Interviewer: The target is chorismate mutase from a Spirochaetales bacterium: MESRVVAIRGAIQIAEDSCTAIGEATGRLFHAICMANTLLEEEMISIMFSLTPDLKSMNPATALRRNYPSIMVPLFCTQEAVIEGMLPRTIRVIIHCYSTREEIKHIYLDGAATLRRDLENNYS

The starting antibody Fv, numbered sequentially along each chain, is: VH: QVHLVQSGAEVKEPGSSVTVSCKASGGSFRTSYVSWVRQAPGQGLEWMGGIIIIFGSTTSAQRFQGRVTFTADESTTTVYMDLSSLRSDDTAVYYCARLELELLGNYVIPLLASLESWGQGTLVTVSS VL: EIVMTQSPATLSLSSGERATLSCRASRSLLFQLAWYQQKPGQAPRLLIYDISKRATGFSARFAGSGSGTEFTLTISSLQSEDSAIYYCQQFLVGRPSTFGQGTKVEIK

A model of the two together, with the target as the first chain:
Amino acid sequence: MESRVVAIRGAIQIAEDSCTAIGEATGRLFHAICMANTLLEEEMISIMFSLTPDLKSMNPATALRRNYPSIMVPLFCTQEAVIEGMLPRTIRVIIHCYSTREEIKHIYLDGAATLRRDLENNYS
Amino acid sequence: QVHLVQSGAEVKEPGSSVTVSCKASGGSFRTSYVSWVRQAPGQGLEWMGGIIIIFGSTTSAQRFQGRVTFTADESTTTVYMDLSSLRSDDTAVYYCARLELELLGNYVIPLLASLESWGQGTLVTVSS
Amino acid sequence: EIVMTQSPATLSLSSGERATLSCRASRSLLFQLAWYQQKPGQAPRLLIYDISKRATGFSARFAGSGSGTEFTLTISSLQSEDSAIYYCQQFLVGRPSTFGQGTKVEIK
Repeated sequence: MESRVVAIRGAIQIAEDSCTAIGEATGRLFHAICMANTLLEEEMISIMFSLTPDLKSMNPATALRRNYPSIMVPLFCTQEAVIEGMLPRTIRVIIHCYSTREEIKHIYLDGAATLRRDLENNYS
Repeated sequence: QVHLVQSGAEVKEPGSSVTVSCKASGGSFRTSYVSWVRQAPGQGLEWMGGIIIIFGSTTSAQRFQGRVTFTADESTTTVYMDLSSLRSDDTAVYYCARLELELLGNYVIPLLASLESWGQGTLVTVSS
Repeated sequence: EIVMTQSPATLSLSSGERATLSCRASRSLLFQLAWYQQKPGQAPRLLIYDISKRATGFSARFAGSGSGTEFTLTISSLQSEDSAIYYCQQFLVGRPSTFGQGTKVEIK
């Protein structure tokens, strides 16, 4: 199968707004995405984070760069809009990459697992 | 505690095939990744490939593609490596090694990203 | 294929000395770098995973570090039981993997 551009989504909910909590959660989420999708850095095009507005203590892109000082993939982070009913204290990520695999595995950790049910119902 | 026990030493003719078995006890067999690594006498470690047991999906090193097959039998908690068209330079100790996977919905994620448990090794000698 | 290159081939040191083993990858790695210890007649034993995380059963004398293409295993105070061959490996489940050629550590 030839290589194609795909987008891999992930999210994690954390208990508190602190540098330690954001840093650890960002690392866990990124690691899980890479392991589940068998990603190599050279396949990645961009890594884009978002934070819900109640997370202010640390930029997830900064946390990732600290954990992987040699990372060359462009990183970006934005703040999510305040929307009624939104899941609080959530870090989201999208990774654009090249892949030859037929199945892409989106990763939803801790409280963000409720977001996975929406993806599972895509057939109706 | 996971324990891997491999089949005994074998002596083979060039051109024949060998099957090395690796029986796992302890842990969860279905959520295992099992890799195969060989070591020729006096040489370093050479990765051959592996299998994600729950999905039956396999990956092999390019130099062994077409000659190696990995299978698993859940009823006996045993993984098999079949190597065909044997040559004298296939003489080596063959190891199985395992890592635990976590099942997350329909996905598996390795919690320990390395081969934690190793079998005792199986000497395969290919004589002319 | 990602080539893993280890140096030196042999490291001969006295008991109590600090050993530094190098491993270089032909392409940048994020976290999928492991180290193994192998003694004569034994299977390899996982020592370090995810670059710097120590496996159960190894003392804090063993430390892994590095990023990108350059990785190091340090043994802060060599003991006689540390005499072995040490291998680095790049490894990601579902992808081809490679080992370095090994570094033999000898105690004088």

Designer: All structures and binding effects here are computed estimates that experiments would have to confirm.

Interviewer: If I introduce heavy-chain L104Y, does binding go down?

Designer: No, it is predicted to go up. In CDR-H3, leucine packs on target Leu109. Tyrosine instead rests against Ile107 and hydrogen-bonds to the backbone of Tyr108, probably anchoring the loop to that target strand. This design becomes the parent.

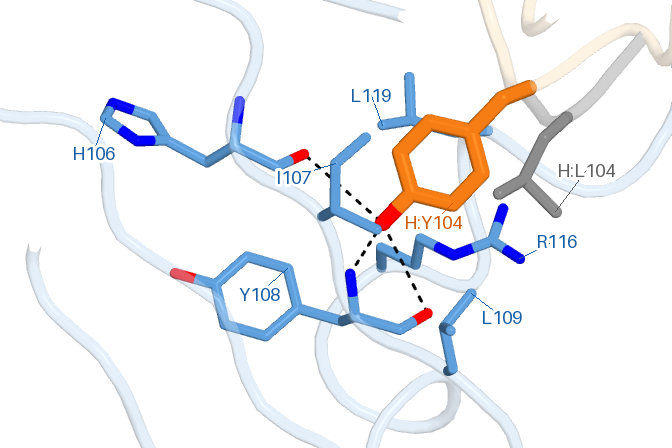
Heavy-chain L104Y near target Ile107, Tyr108 and Leu109, with the old side chain gray, the new one orange and target residues blue. The close-ups each come from a single predicted structure, whose polar contacts are dashed; the discussion ignores those that don't recur across predictions.

Interviewer: Suppose light-chain R95S were introduced. What would happen to binding?

Designer: It would probably weaken sharply. This CDR-L3 arginine forms a salt bridge with target Glu43, hydrogen-bonds to the Thr38 backbone and packs on Thr38 and Leu40. Serine keeps only the Thr38 packing. Those losses apparently outweigh any relief from removing a positive charge near target Arg101.

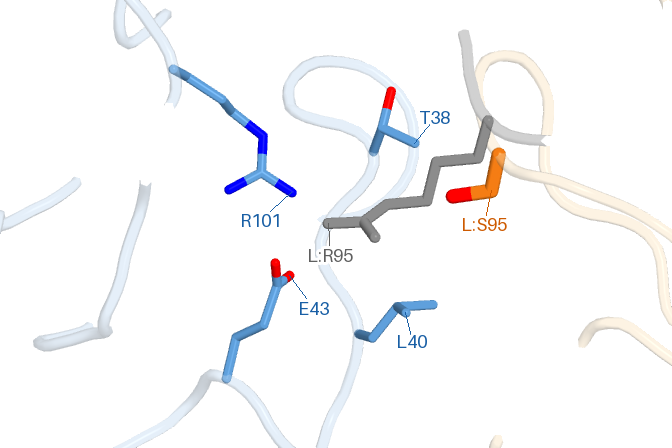
Light-chain R95S near target Thr38, Leu40, Glu43 and Arg101.

Interviewer: Does light-chain R27T with R95Q retain less affinity than the parent?

Designer: Yes, the prediction is that it retains less. Two salt bridges go, from CDR-L1 Arg27 to target Glu42 and from Arg95 to Glu43. Glutamine preserves the Thr38 backbone bond, which may cushion the loss, but the mutations' effects cannot be separated.

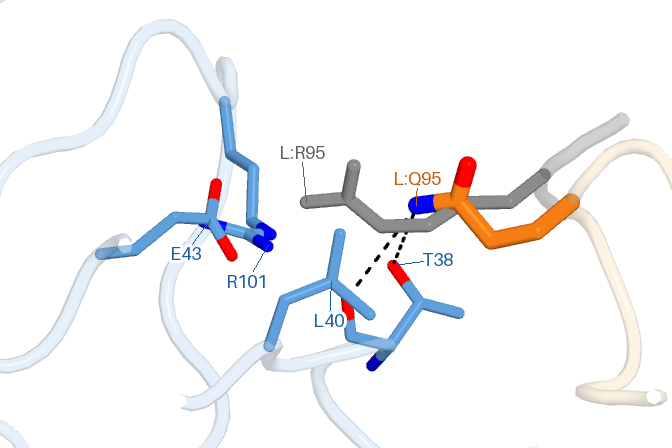
Light-chain R95Q near target Thr38, Leu40 and Glu43.

Interviewer: How would you characterise the impact of heavy-chain P110Y with light-chain L92R on the bound state?

Designer: The modelled bound state is greatly destabilised. CDR-H3 Pro110 packs on target Met35, whereas tyrosine finds no lasting contact. In CDR-L3, Leu92 packs on target Thr38. Arginine adds Leu40 packing and a Thr38 backbone bond, but Arg95 loses its own bond there. The new charge also sits near target Arg101, possibly causing repulsion.

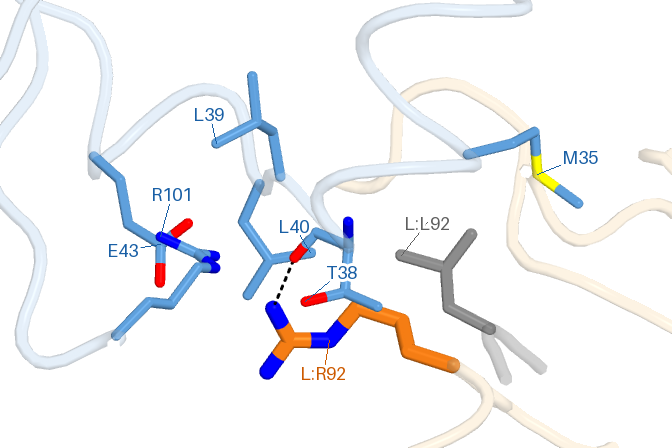
Light-chain L92R near target Thr38, Leu40 and Arg101.

Interviewer: With heavy-chain I53P and P110G, would you call the result a stronger or weaker binder?

Designer: Stronger, by prediction. Position 53, in CDR-H2, has no steady target contact either way, and Gly110 only grazes target His31 and Met35. However, heavy-chain Val108 gains a backbone-to-backbone hydrogen bond with target Ala36, and the Ile109 backbone bonds to target His31. Glycine may let the loop settle better, though neither mutation is tested alone. Both join L104Y in the new parent.

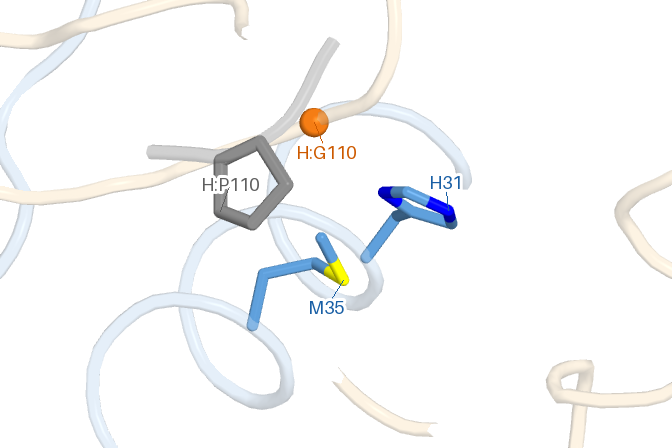
Heavy-chain P110G near target His31 and Met35, with the old binder laid onto the new pose.

Interviewer: If I introduce heavy-chain I109L and light-chain S28A, does binding go down?

Designer: Yes, it is expected to drop. Leucine keeps the packing on target Ala32 and reaches Ile107, but the backbone bond to His31 disappears, as does heavy-chain Tyr104's packing along the strand. In CDR-L1, alanine lacks the hydroxyl that bonds Ser28 to target Glu41. Either mutation could be responsible.

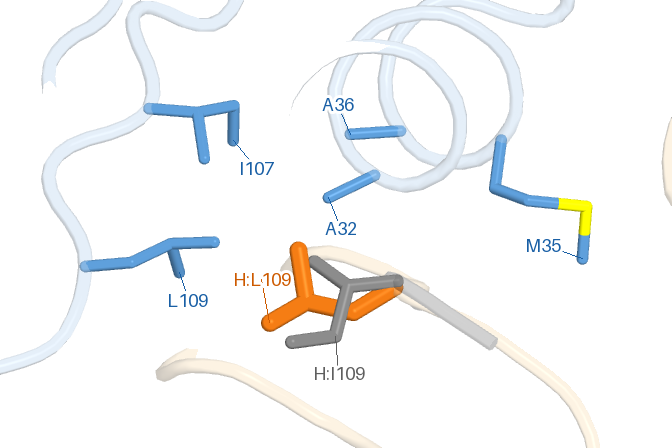
Heavy-chain I109L near target Ala32 and Ile107.

Interviewer: Suppose light-chain F31Y and R95V were introduced. What would happen?

Designer: Binding would likely fall steeply. In CDR-L1, tyrosine keeps phenylalanine's packing on target His31, Cys34, Met35 and Tyr68, although heavy-chain Ile109 and light-chain Asp50 lose their hydrogen bonds to His31. Valine merely packs on target Thr38, giving up arginine's salt bridge and backbone bond, so the tyrosine cannot be judged separately.

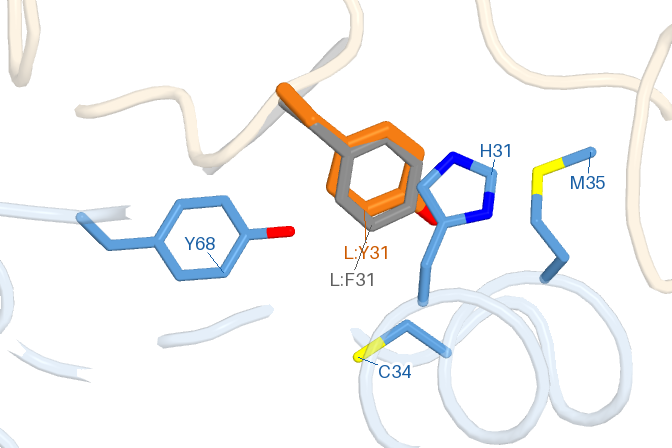
Light-chain F31Y near target His31, Cys34, Met35 and Tyr68.

Interviewer: Does heavy-chain V108Y retain less affinity than the parent?

Designer: Yes, far less in the prediction. The backbone bond to target Ala36 vanishes, and the ring only brushes target Lys105. Heavy-chain Tyr104 also loses its hold on target Ile107 and Tyr108, suggesting that the extra bulk rearranges CDR-H3.

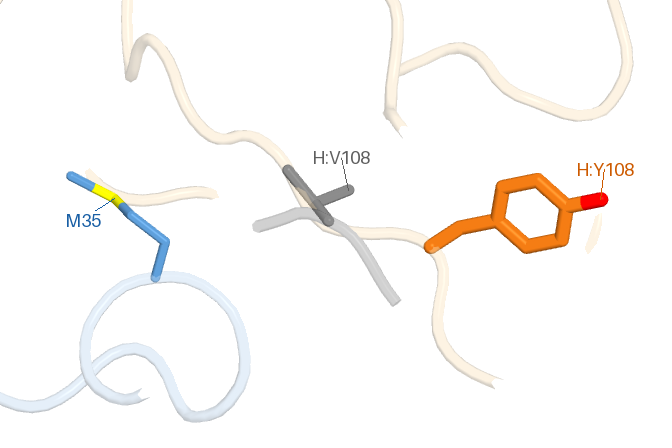
Heavy-chain V108Y with target Met35.

Interviewer: How would you characterise the impact of light-chain F31L?

Designer: The computed bound state is strongly destabilised. Leucine still reaches target His31 and Tyr68 but loses Cys34 and Met35. Being hydrophobic seems insufficient here, as the broad ring covers more of the target helix.

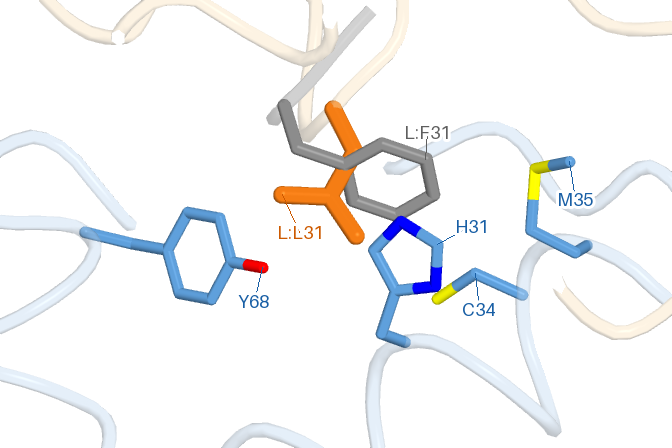
Light-chain F31L near target His31, Cys34, Met35 and Tyr68.

Interviewer: Would light-chain R95H make a stronger or weaker binder?

Designer: Much weaker, as predicted. No reliable pose emerges, so the new contacts are unknown. Histidine is shorter and mostly uncharged, presumably a poor substitute for arginine opposite target Glu43.

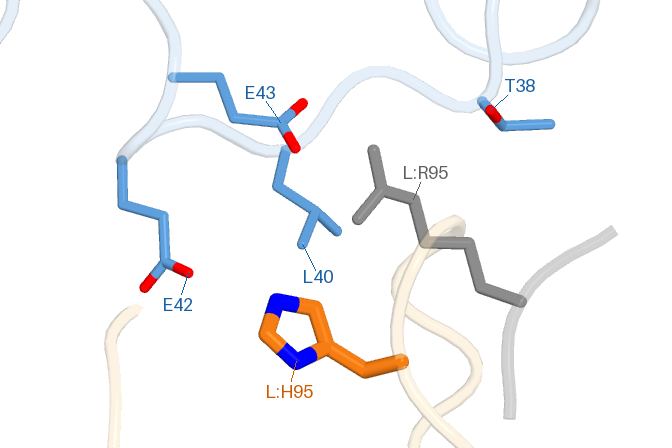
Light-chain R95H laid onto the parent's pose, near target Thr38, Leu40 and Glu43.

Interviewer: If I introduce light-chain D50G and R95L, does binding go down?

Designer: Yes, predicted binding drops heavily, and the pose is again too uncertain to interpret. Glycine removes the CDR-L2 side chain that hydrogen-bonds to target His31, while leucine cannot form a salt bridge with Glu43. How much each matters is unresolved.

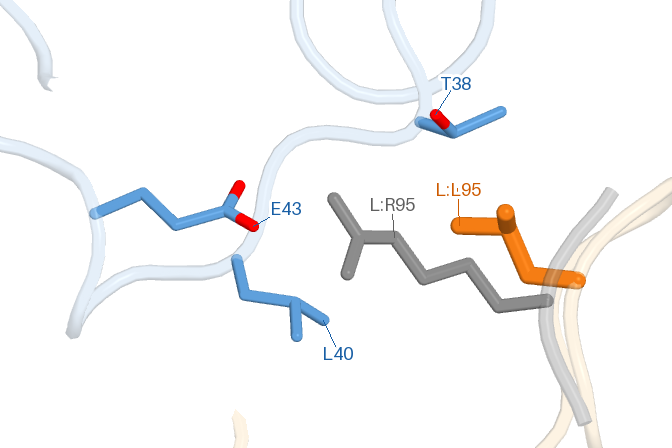
Light-chain R95L laid onto the parent's pose, near target Thr38, Leu40 and Glu43.

Interviewer: Suppose heavy-chain Y104Q and I109Y were introduced. What would happen?

Designer: Binding would probably weaken greatly. Glutamine keeps the bond to the target's Tyr108 backbone and contact with Leu109, but loses packing on Ile107 and Tyr108. Tyrosine at 109 trades target His31 and Ala32 for Ala36 and Ile107. The pose shifts and heavy-chain Val108 loses its backbone bond, so together they appear to unseat the loop.

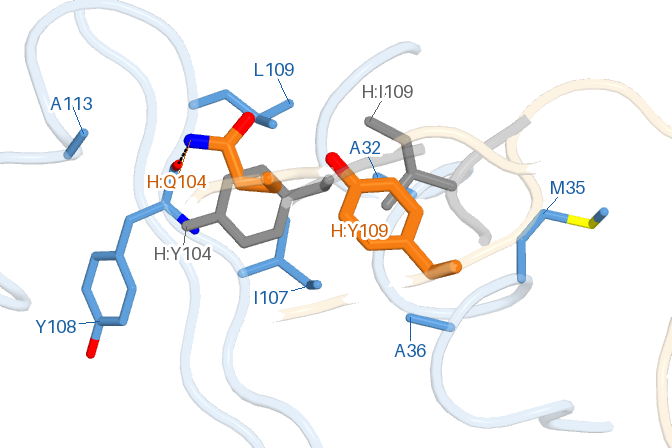
Heavy-chain Y104Q and I109Y near target Ala32, Ala36, Ile107, Tyr108 and Leu109.

Interviewer: Does light-chain S28H with R95V retain less affinity than the parent?

Designer: Yes, it is expected to retain far less. Histidine keeps the hydrogen bond to target Glu41 and adds packing and a backbone bond at Ser70. Valine again contacts only target Thr38, and the missing arginine interactions plausibly outweigh those gains.

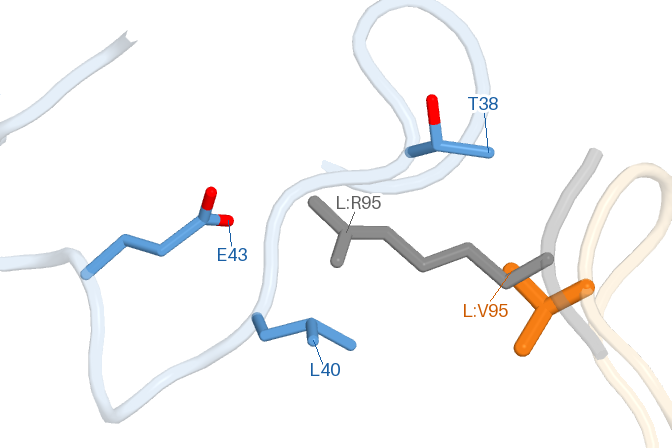
Light-chain R95V near target Thr38, Leu40 and Glu43.

Interviewer: How would you characterise the impact of heavy-chain Y107R?

Designer: The modelled bound state is essentially unaltered. This CDR-H3 tyrosine packs on target Ala36, Lys105 and Ile107. Arginine keeps the latter two and bonds to the His106 backbone, perhaps offsetting the lost Ala36 contact and heavy-chain Tyr104's lost packing on target Ile107. The parent stays.

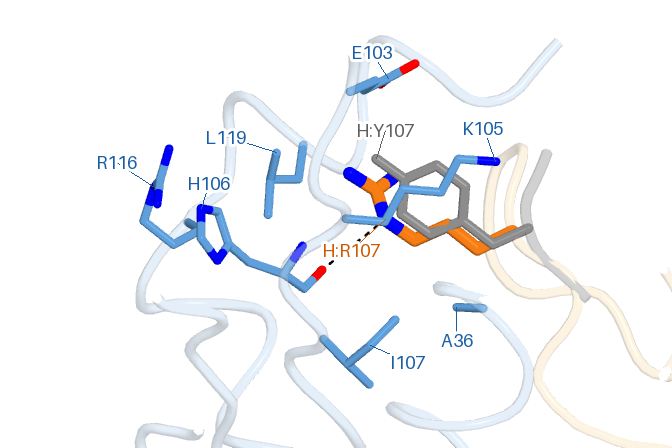
Heavy-chain Y107R near target Ala36, Lys105, His106 and Ile107.

Interviewer: Would light-chain F31M make a stronger or weaker binder?

Designer: Weaker, in the prediction, though less drastically than leucine. Methionine keeps target His31, Cys34 and Tyr68 and adds Phe30, but misses Met35. Its flexible chain may replace the ring only partly.

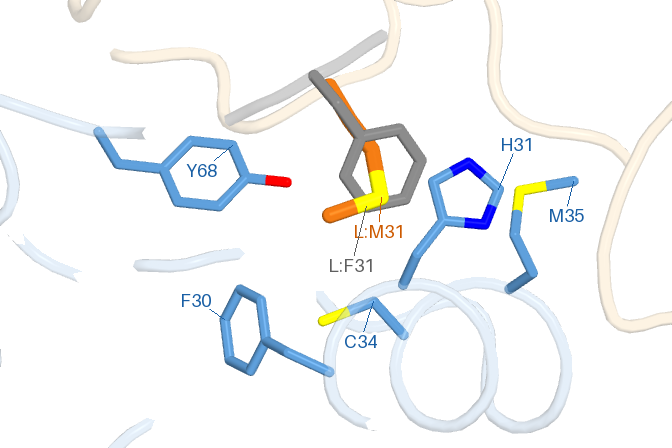
Light-chain F31M near target Phe30, His31, Cys34, Met35 and Tyr68.

Interviewer: If I introduce light-chain L92N, does binding go down?

Designer: Yes, computed binding drops. Asparagine stays against target Thr38 and bonds to the Leu39 backbone, but gives up leucine's packing on Met35. The polar gain apparently does not repay the hydrophobic loss.

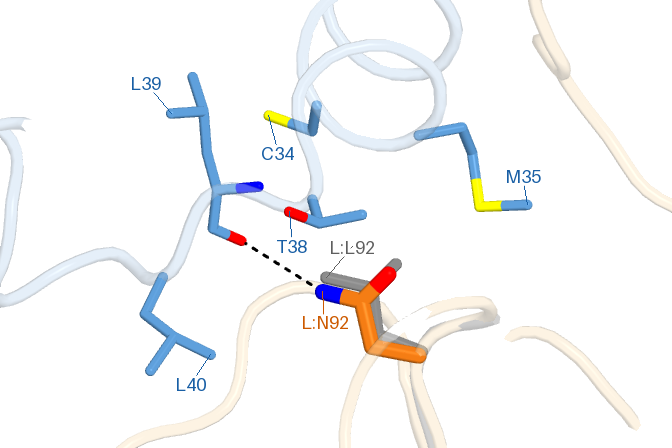
Light-chain L92N near target Met35, Thr38 and Leu39.

Interviewer: Which design is best overall?

Designer: The one carrying heavy-chain I53P, L104Y and P110G, with the light chain unchanged. It is predicted to bind far better than the start, with a confidently modelled interface: VH: QVHLVQSGAEVKEPGSSVTVSCKASGGSFRTSYVSWVRQAPGQGLEWMGGIIPIFGSTTSAQRFQGRVTFTADESTTTVYMDLSSLRSDDTAVYYCARLELELYGNYVIGLLASLESWGQGTLVTVSS VL: EIVMTQSPATLSLSSGERATLSCRASRSLLFQLAWYQQKPGQAPRLLIYDISKRATGFSARFAGSGSGTEFTLTISSLQSEDSAIYYCQQFLVGRPSTFGQGTKVEIK

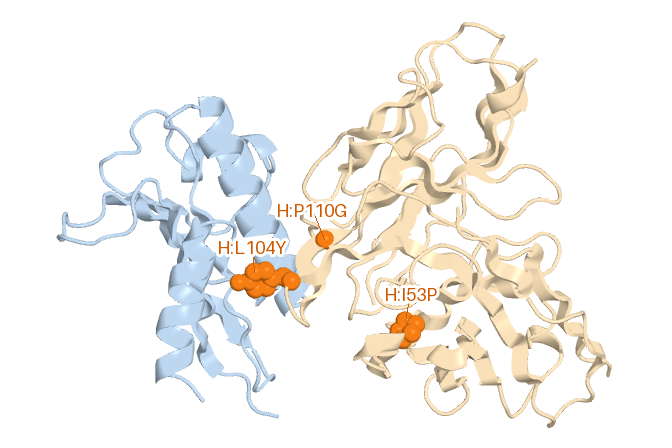
The whole final complex, with the target pale blue, the binder pale orange and side chains that differ from the start as orange spheres.

Interviewer: What does this target want from a binder?

Designer: On the heavy chain, the predictions favor tyrosine at 104 against the target's Ile107 to Leu109 strand, and a CDR-H3 whose backbone bonds to target His31 and Ala36, seen with Val108, Ile109 and Gly110. Position 107 accepts tyrosine or arginine.

On the light chain, they favor Arg95 facing target Glu43 and Thr38, the Phe31 ring against the target helix, and hydrophobic Leu92 on target Met35. The best design also pairs light-chain Arg27, Ser28 and Asp50 with target Glu42, Glu41 and His31 respectively, though none is varied alone.

The predictions argue against replacing light-chain Arg95, swapping the ring at light-chain 31 for leucine or methionine, making light-chain 92 polar, or putting bulky tyrosines at heavy-chain 108 to 110, with only 108 tested by itself.